# Side-chain edits in a minibinder for GlcG

The target is the GlcG protein from Pseudomonadota, or possibly one domain of it.

Target sequence: MPTKHYLDQQQVSAILDAAEREAEANGFAVTIAVADDGGYLLGLRRLDGAAPFSAEVAAAKARSAAIGRKETQVFEDMINNGRNAFISAPMQGLMSGGVPVIIDGQVAGSVGVSGVKPEQDIQVARAGVSAVL

The site includes a helical face bearing F53, E56, V57 and K61, a helical stretch bearing I79, N84 and I87, and loops around Q92, M95 and G115. The binder has 67 residues and meets this site mainly through its second and third helices.

Starting binder sequence: MSAPLLQLKEDIERFKSDGNGSVSDWYQYLLYYAQKNFSDVDMRLEFRKAVKGEDFDALLAVIDKYS

This is the structural model for those sequences.
């Protein structure tokens, strides 16, 4: 039987804590979402000051990173640079701030962050992912 | 024009008038909204281009064109 990596609850908490520390250290008001390898939500933390809609957007970025198996910046860059057909992909988080958790070459889950500028969202998401690598 | 599109136009006009509430601050909201709620692929692409260009007048024109 093949096996795959899962993010357990302790790992989800570690991701959320590390991402929150990074956001707080920089004064970023964001929502942080963690999803499984199928893009289903495992945990979410909306920091004080983050716009309410960022909860939906962060989750959508996490889903896109998980099922698309890449940072969502790749998808945004594809569309912005003329790969127009990609706008029809079955994903709504087609903008930067989603980062897959890759362990032993497999996507085990993802982190999506929304609430600040794209590079800042990515910075926070990567800090979260680093907690379980 | 549908009630959701009228509300979107009002939101965009509010962002435009805010001075510090540029399209960049609502960048992700607008991209997400279009991807979730617009079924027309050309509308999505045109709207996304206007968001990226931070062009409020173009955003409003796209809504008018497809409504």
């Amino acid at each position: 039987m093949p096996t795959k990596h899962y993010l357990d609850q302790q790992q989800v908490s570690a991701i959320l804590d590390a991402a929150e520390r990074e956001a707080e250290a920089n004064g970023f008001a964001v929502t942080i979402a963690v999803a499984d390898d199928g893009g289903y939500l495992l945990g979410l933390r909306r920091l004080d000051g983050a716009a309410p809609f960022s909860a939906e957007v962060a989750a959508a970025k996490a889903r896109s990173a998980a099922i698309g198996r890449k940072e969502t910046q790749v998808f945004e860059d594809m569309i912005n640079n003329g790969r127009n057909a990609f706008i029809s992909a079955p994903m709504q988080g087609l903008m930067s701030g989603g980062v897959p958790v890759i362990i032993d070459g497999q996507v085990a889950g993802s982190v999506g962050v929304s609430g600040v500028k794209p590079e800042q969202d990515i910075q926070v998401a990567r800090a979260g992912v680093s907690a379980v690598l | 024009m549908s009630a959701p599109l009228l509300q979107l136009k009002e939101d965009i006009e509010r962002f435009k008038s805010d001075g510090n509430g540029s399209v960049s601050d609502w960048y992700q909201y607008l991209l997400y909204y279009a991807q979730k709620n617009f079924s027309d692929v050309d509308m999505r692409l045109e709207f996304r281009k206007a968001v990226k260009g931070e062009d409020f007048d173009a955003l409003l024109a796209v809504i008018d064109k497809y409504s």

All structures and binding effects described here are computed predictions, not measurements. Each trial edits the binder and is compared with the best design so far.

## Trial 1: L45F

Problem: Predict the consequence of L45F for target engagement.

Solution: Probably much weaker engagement. L45, in helix 3, rests against the target's N84 and I87. With phenylalanine, the binder cannot be placed reliably. The ring may be too bulky for a spot that fits leucine.

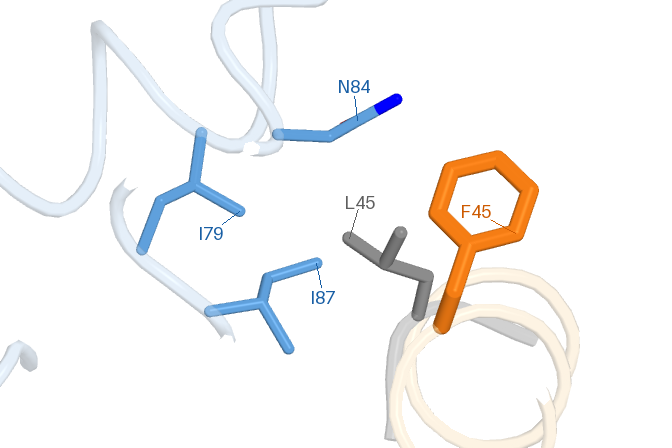
L45F near target I79, N84 and I87, with the old side chain gray, the new one orange and target residues blue. Here and below, any dashes link polar atoms that lie close in one sampled model; a bond that most other predictions lack is treated as absent in the text.

## Trial 2: K36E

Problem: Describe the binding consequence of K36E or two.

Solution: Steep decline, as predicted by the model. K36, in helix 2, forms a salt bridge with target E56 and touches Q92. The variant has no dependable binding mode, plausibly because glutamate puts a negative charge beside E56.

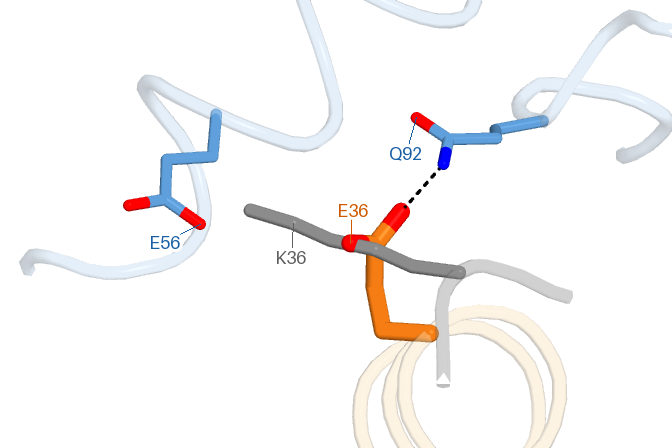
K36E beside target E56 and Q92.

## Trial 3: V41S

Problem: Does the V41S variant bind less or more avidly than the best design so far?

Solution: Far less avidly, by prediction. V41, in helix 3, only grazes target I87 and S88, yet serine leaves the binder's placement uncertain. Such faint contacts do not explain the loss; valine may help support the binder's own fold.

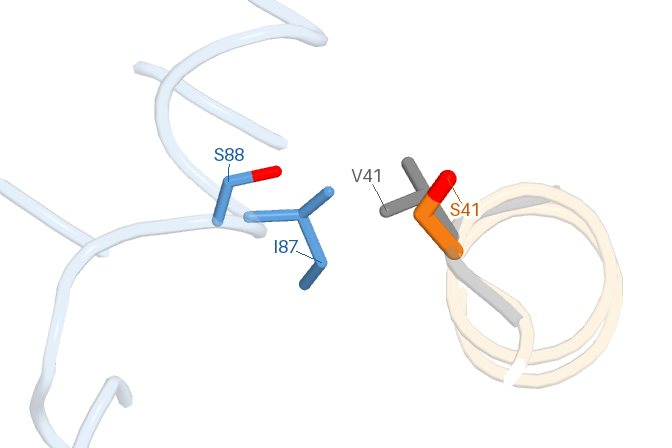
V41S laid onto the earlier design's pose, near target I87 and S88.

## Trial 4: L45K

Problem: Predict what L45K does to target engagement.

Solution: Probably much weaker engagement. Leucine's packing against target N84 and I87 gives way to an ill-defined complex. Lysine is flexible and charged, and holding it against the nonpolar I87 is likely to be costly.

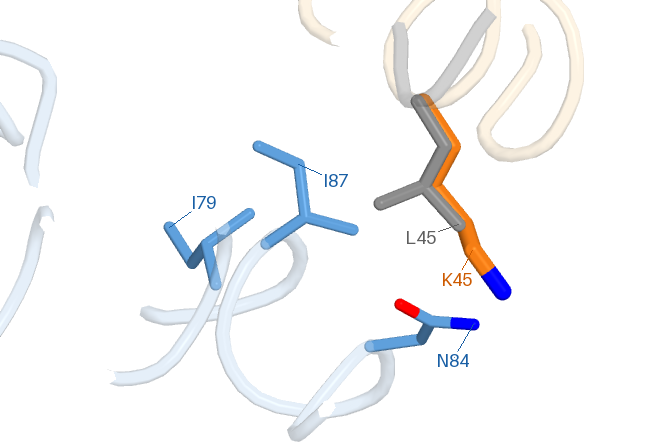
L45K laid onto the earlier design's pose, near target I79, N84 and I87.

## Trial 5: F38V

Problem: Describe the binding consequence of F38V.

Solution: Improvement is predicted, and F38V is carried forward. Neither side chain at this loop position keeps a contact with the target. Elsewhere, binder D25 gains packing against target F53 and G115 and a hydrogen bond to the G115 backbone. Binder Y27 loses its hydrogen bond to target E76, and binder Q28 leaves target M95. The benefit seems indirect, perhaps from a change in how helix 2 sits.

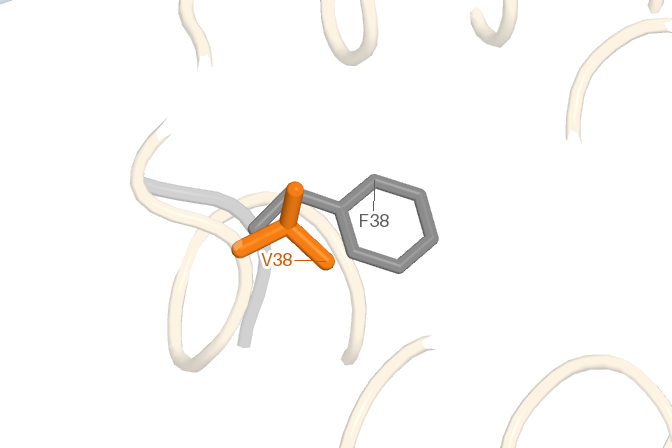
F38V, with no target residue close enough to be drawn.

## Trial 6: L45R

Problem: Would you expect the L45R variant to bind less or more avidly?

Solution: Much less avidly, in the model. Where leucine lies against target N84 and I87, arginine yields no trustworthy complex. As with lysine, a long, charged side chain seems a poor substitute for compact nonpolar packing.

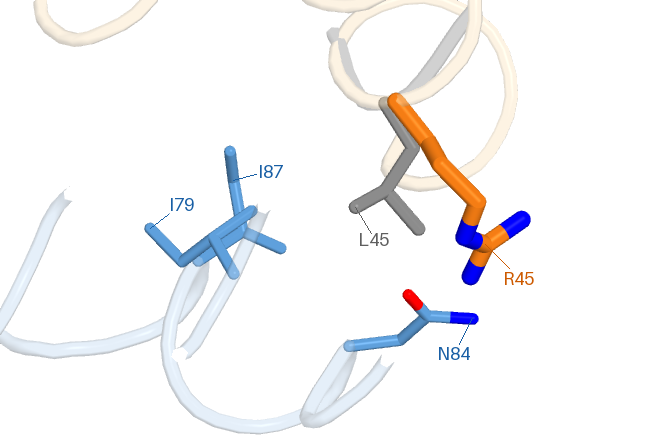
L45R laid onto the earlier design's pose, near target I79, N84 and I87.

## Trial 7: L45V

Problem: Predict the consequence of L45V for target engagement.

Solution: Probably much weaker engagement. Valine still touches target N84 and I87. Binder Q28 regains target M95, while binder D25 loses its hydrogen bond to target G115. Being nonpolar is apparently not enough: valine is shorter than leucine and less suited to a helix, and may pack less snugly.

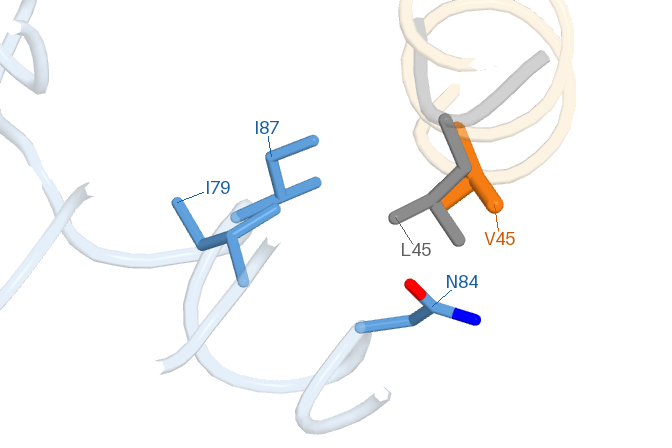
L45V beside target I79, N84 and I87.

## Trial 8: Q35F

Problem: Sum up the binding consequence of Q35F.

Solution: A large predicted decline. Q35, in helix 2, hydrogen-bonds to the target backbone at I87 and M91 and lies against Q92 and L94. Phenylalanine's side chain cannot make those bonds, which may be why no convincing complex emerges.

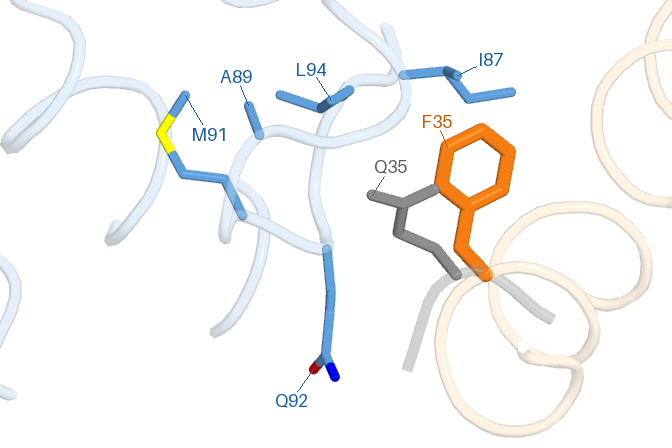
Q35F among target I87, A89, M91, Q92 and L94.

## Trial 9: R44V

Problem: Does the R44V variant bind less or more avidly than the best design so far?

Solution: Far less avidly, as computed. R44, in helix 3, both packs against target I87 and hydrogen-bonds to its backbone. With valine, the binding mode is uncertain, presumably because it has neither arginine's reach nor its hydrogen-bond donors.

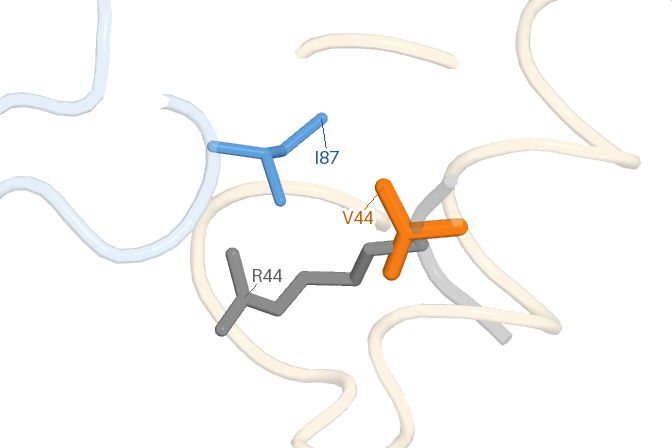
R44V beside target I87.

## Trial 10: L45F

Problem: Predict the consequence of L45F for target engagement, now that the binder carries F38V.

Solution: Probably much weaker engagement again. This time the complex can be modelled, and F45 touches target N84 but loses I87. Binder D25 loses its contacts with target F53 and G115. Binder Q28 gains packing with target M95, and binder K36 a salt bridge with target E56, but these do not compensate. The ring appears to be the wrong shape for leucine's place.

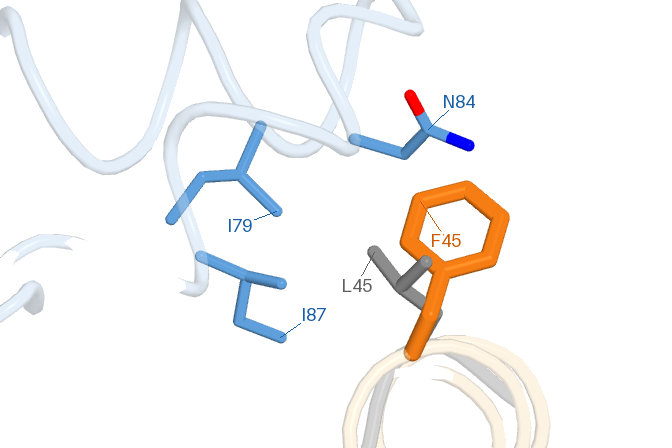
L45F beside target I79, N84 and I87.

## Trial 11: Y29L

Problem: Describe the binding consequence of Y29L.

Solution: Decline, and the predicted drop is large. Y29, in helix 2, spans target F53 and V57, whereas leucine reaches only F53. Binder D25 also loses target F53 and G115, although binder K36 gains the salt bridge to target E56. A broad aromatic ring probably covers this nonpolar patch better.

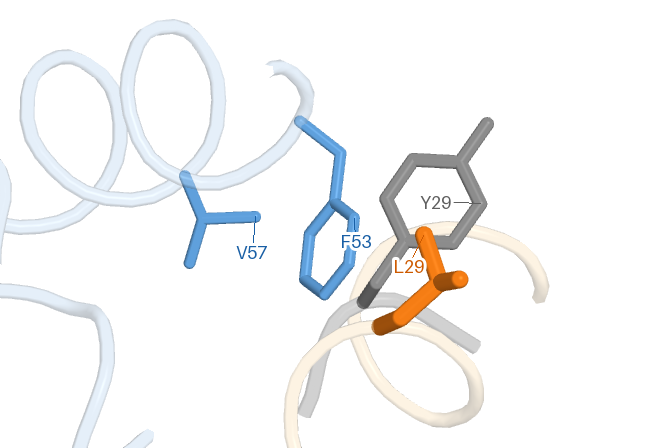
Y29L beside target F53 and V57.

## Trial 12: L45E

Problem: Can you tell whether the L45E variant binds less or more avidly?

Solution: Much less avidly, by prediction. Replacing the leucine that meets target N84 and I87 again leaves no reliable complex. Since both charges fare badly, the likely trouble is the loss of a well-fitted nonpolar side chain.

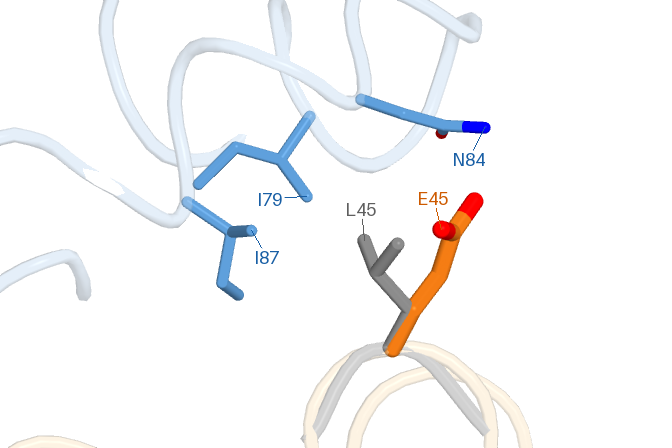
L45E laid onto the earlier design's pose, near target I79, N84 and I87.

## Trial 13: Y32N

Problem: Predict how Y32N affects target engagement.

Solution: Probably weaker engagement. Y32, in helix 2, hydrogen-bonds to target E56 and lies across E56, V57, A60 and Q92. Asparagine keeps Q92 and picks up M95, but seems too short to reach the target helix. New contacts from binder Q28 to target M95 and binder K36 to target E56 do not make up the difference.

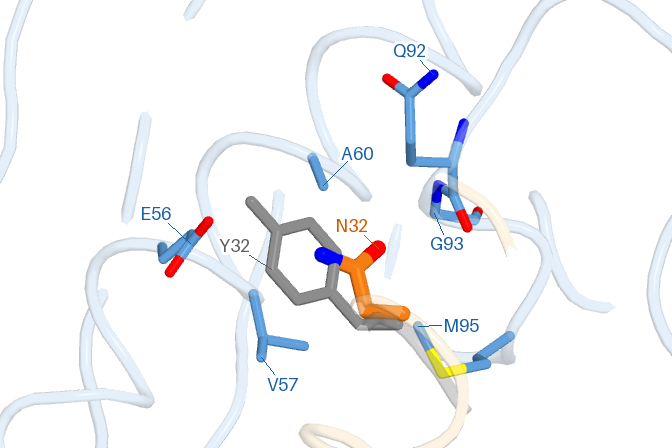
Y32N among target E56, V57, A60, Q92 and M95.

## Trial 14: Q28Y

Problem: Briefly describe the binding consequence of Q28Y.

Solution: A sharp modelled decline. Q28, in helix 2, hydrogen-bonds to target K61 and D121. Tyrosine trades these for bonds to E76 and the S96 backbone, and presses against K61, E76, M95, S96 and P118. Meanwhile, binder D25 loses target F53 and its bond to G115, and binder K52 loses target N80. Despite its many contacts, the ring may crowd this polar spot and disturb the rest of the interface.

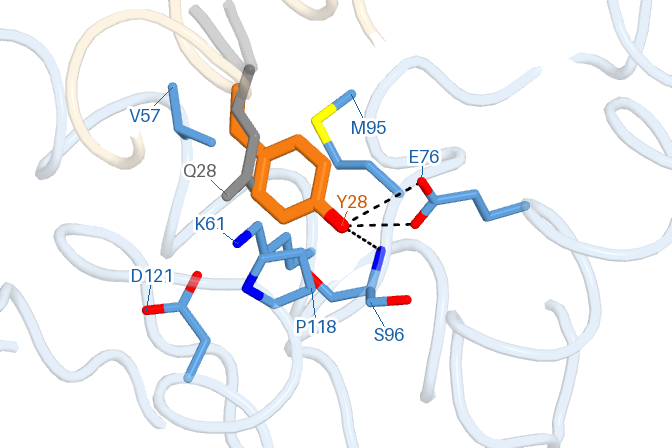
Q28Y among target K61, E76, M95, S96, P118 and D121.

## Trial 15: K36N

Problem: Does the K36N variant bind less or more avidly than the best design so far?

Solution: Less avidly, in the model. In the best design so far, K36 touches target Q92 without a steady salt bridge. Asparagine keeps that contact and adds a hydrogen bond to the Q92 backbone. However, binder Y32 and Q35 stop packing against Q92, with Y32 gaining target M95, and binder K52 loses target N80. The new bond may cost more in neighbouring packing than it brings.

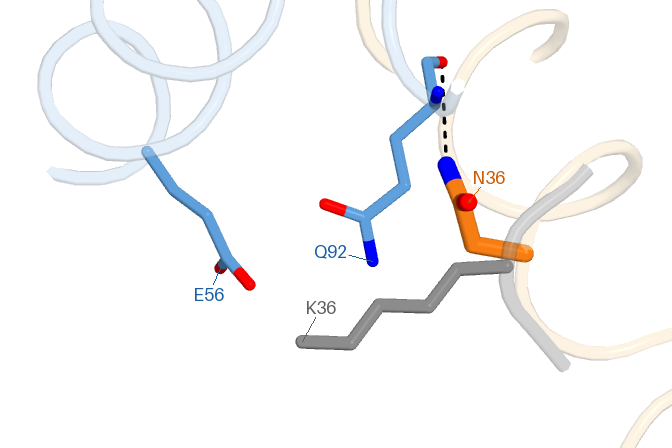
K36N beside target E56 and Q92.

## Trial 16: S22P

Problem: Predict the consequence of S22P for target engagement.

Solution: Probably stronger engagement, so S22P is kept alongside F38V. S22, in the loop before helix 2, only brushes target G115 and V116, and proline makes no lasting contact. The contacts do not explain the gain. Proline restricts the backbone and might hold the loop in a helpful shape.

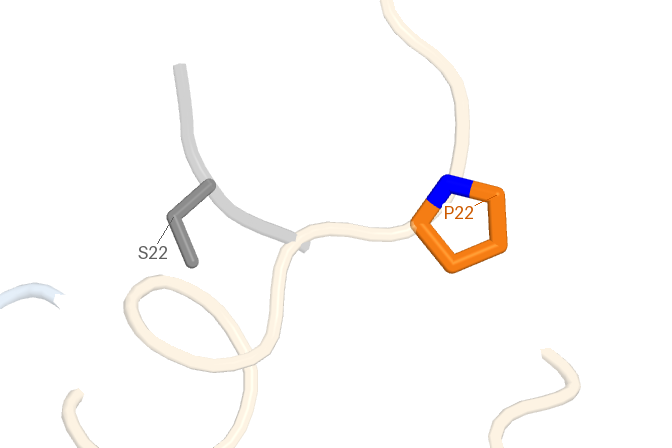
S22P, with the old binder laid onto the new pose and no target residue close enough to be drawn.

## Trial 17: Q35Y

Problem: Describe the binding consequence of Q35Y.

Solution: Decline, predicted to be severe. Glutamine's hydrogen bonds to the target backbone at I87 and M91 disappear, as does its packing against Q92 and L94. The binder docks differently, with tyrosine against target N84 and I87. Together with Q35F, this suggests that an aromatic ring cannot stand in for the slender amide.

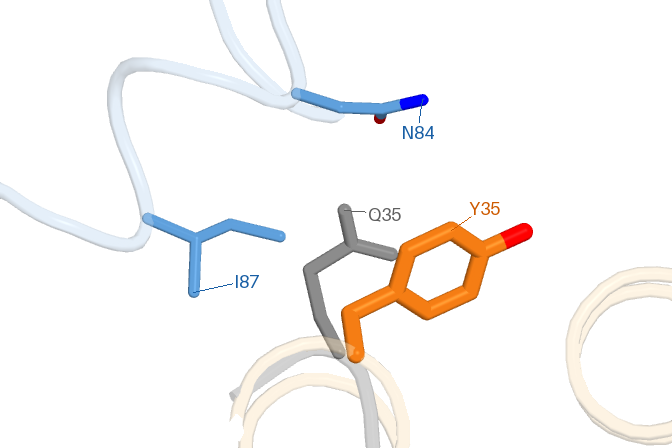
Q35Y near target N84 and I87, with the old binder laid onto the new pose.

## Trial 18: D25A

Problem: Would you expect the D25A variant to bind less or more avidly?

Solution: More avidly, by prediction, and D25A is kept. D25, in helix 2, touches target F53 and G115 and hydrogen-bonds to the G115 backbone. Alanine retains only the G115 packing, while binder Q28 gains a hydrogen bond to the backbone of target S96. Alanine favors helices and avoids partly burying a charge, which may outweigh the lost contacts.

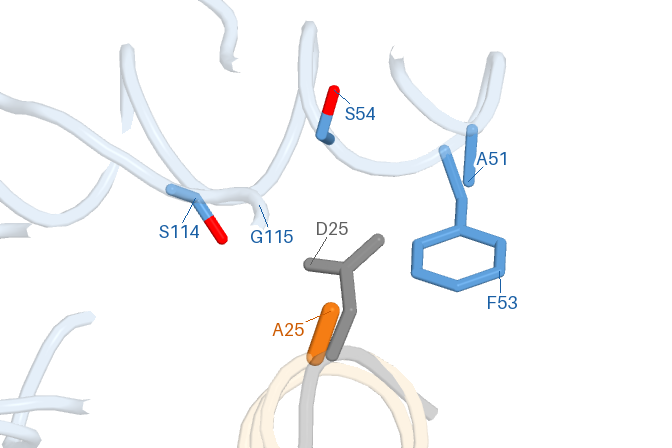
D25A among target A51, F53, S54, S114 and G115.

## The design with S22P+D25A+F38V

The best design overall carries S22P+D25A+F38V. It is predicted to bind far better than the starting design, and its interface is modelled with confidence.

Final binder sequence: MSAPLLQLKEDIERFKSDGNGPVSAWYQYLLYYAQKNVSDVDMRLEFRKAVKGEDFDALLAVIDKYS

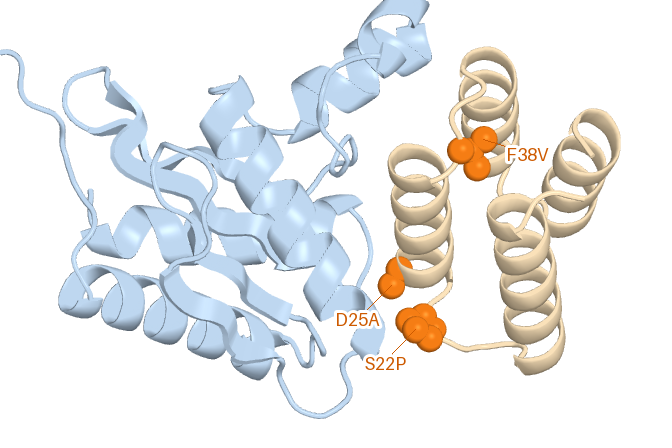
The whole final complex, with the target pale blue, the binder pale orange and the side chains that differ from the start as orange spheres.

## What does this target want from a binder?

On helix 2, the predictions favor aromatic side chains facing the target helix: Y29 over target F53 and V57, and Y32 reaching target E56, V57 and A60. Smaller replacements lose some of that coverage. They also favor glutamine at binder positions 28 and 35, where it hydrogen-bonds to target K61 and to the target backbone. Aromatic rings are best avoided at both, even when they add contacts. At binder position 36, lysine does better than asparagine and far better than glutamate.

On helix 3, the predictions favor R44 and L45 against target I87, with valine rather than serine at nearby position 41. Position 45 appears to need leucine's size and shape, since shorter, aromatic and charged replacements all fare much worse. Binder F15 and W26 against target F53, L31 against target M95, and R48 against target I79 and L94 also contribute contacts, though no trial tests them.

At the margins of the interface, the predictions favor proline at binder position 22, alanine at 25 and valine at 38, with the central side chains left in place.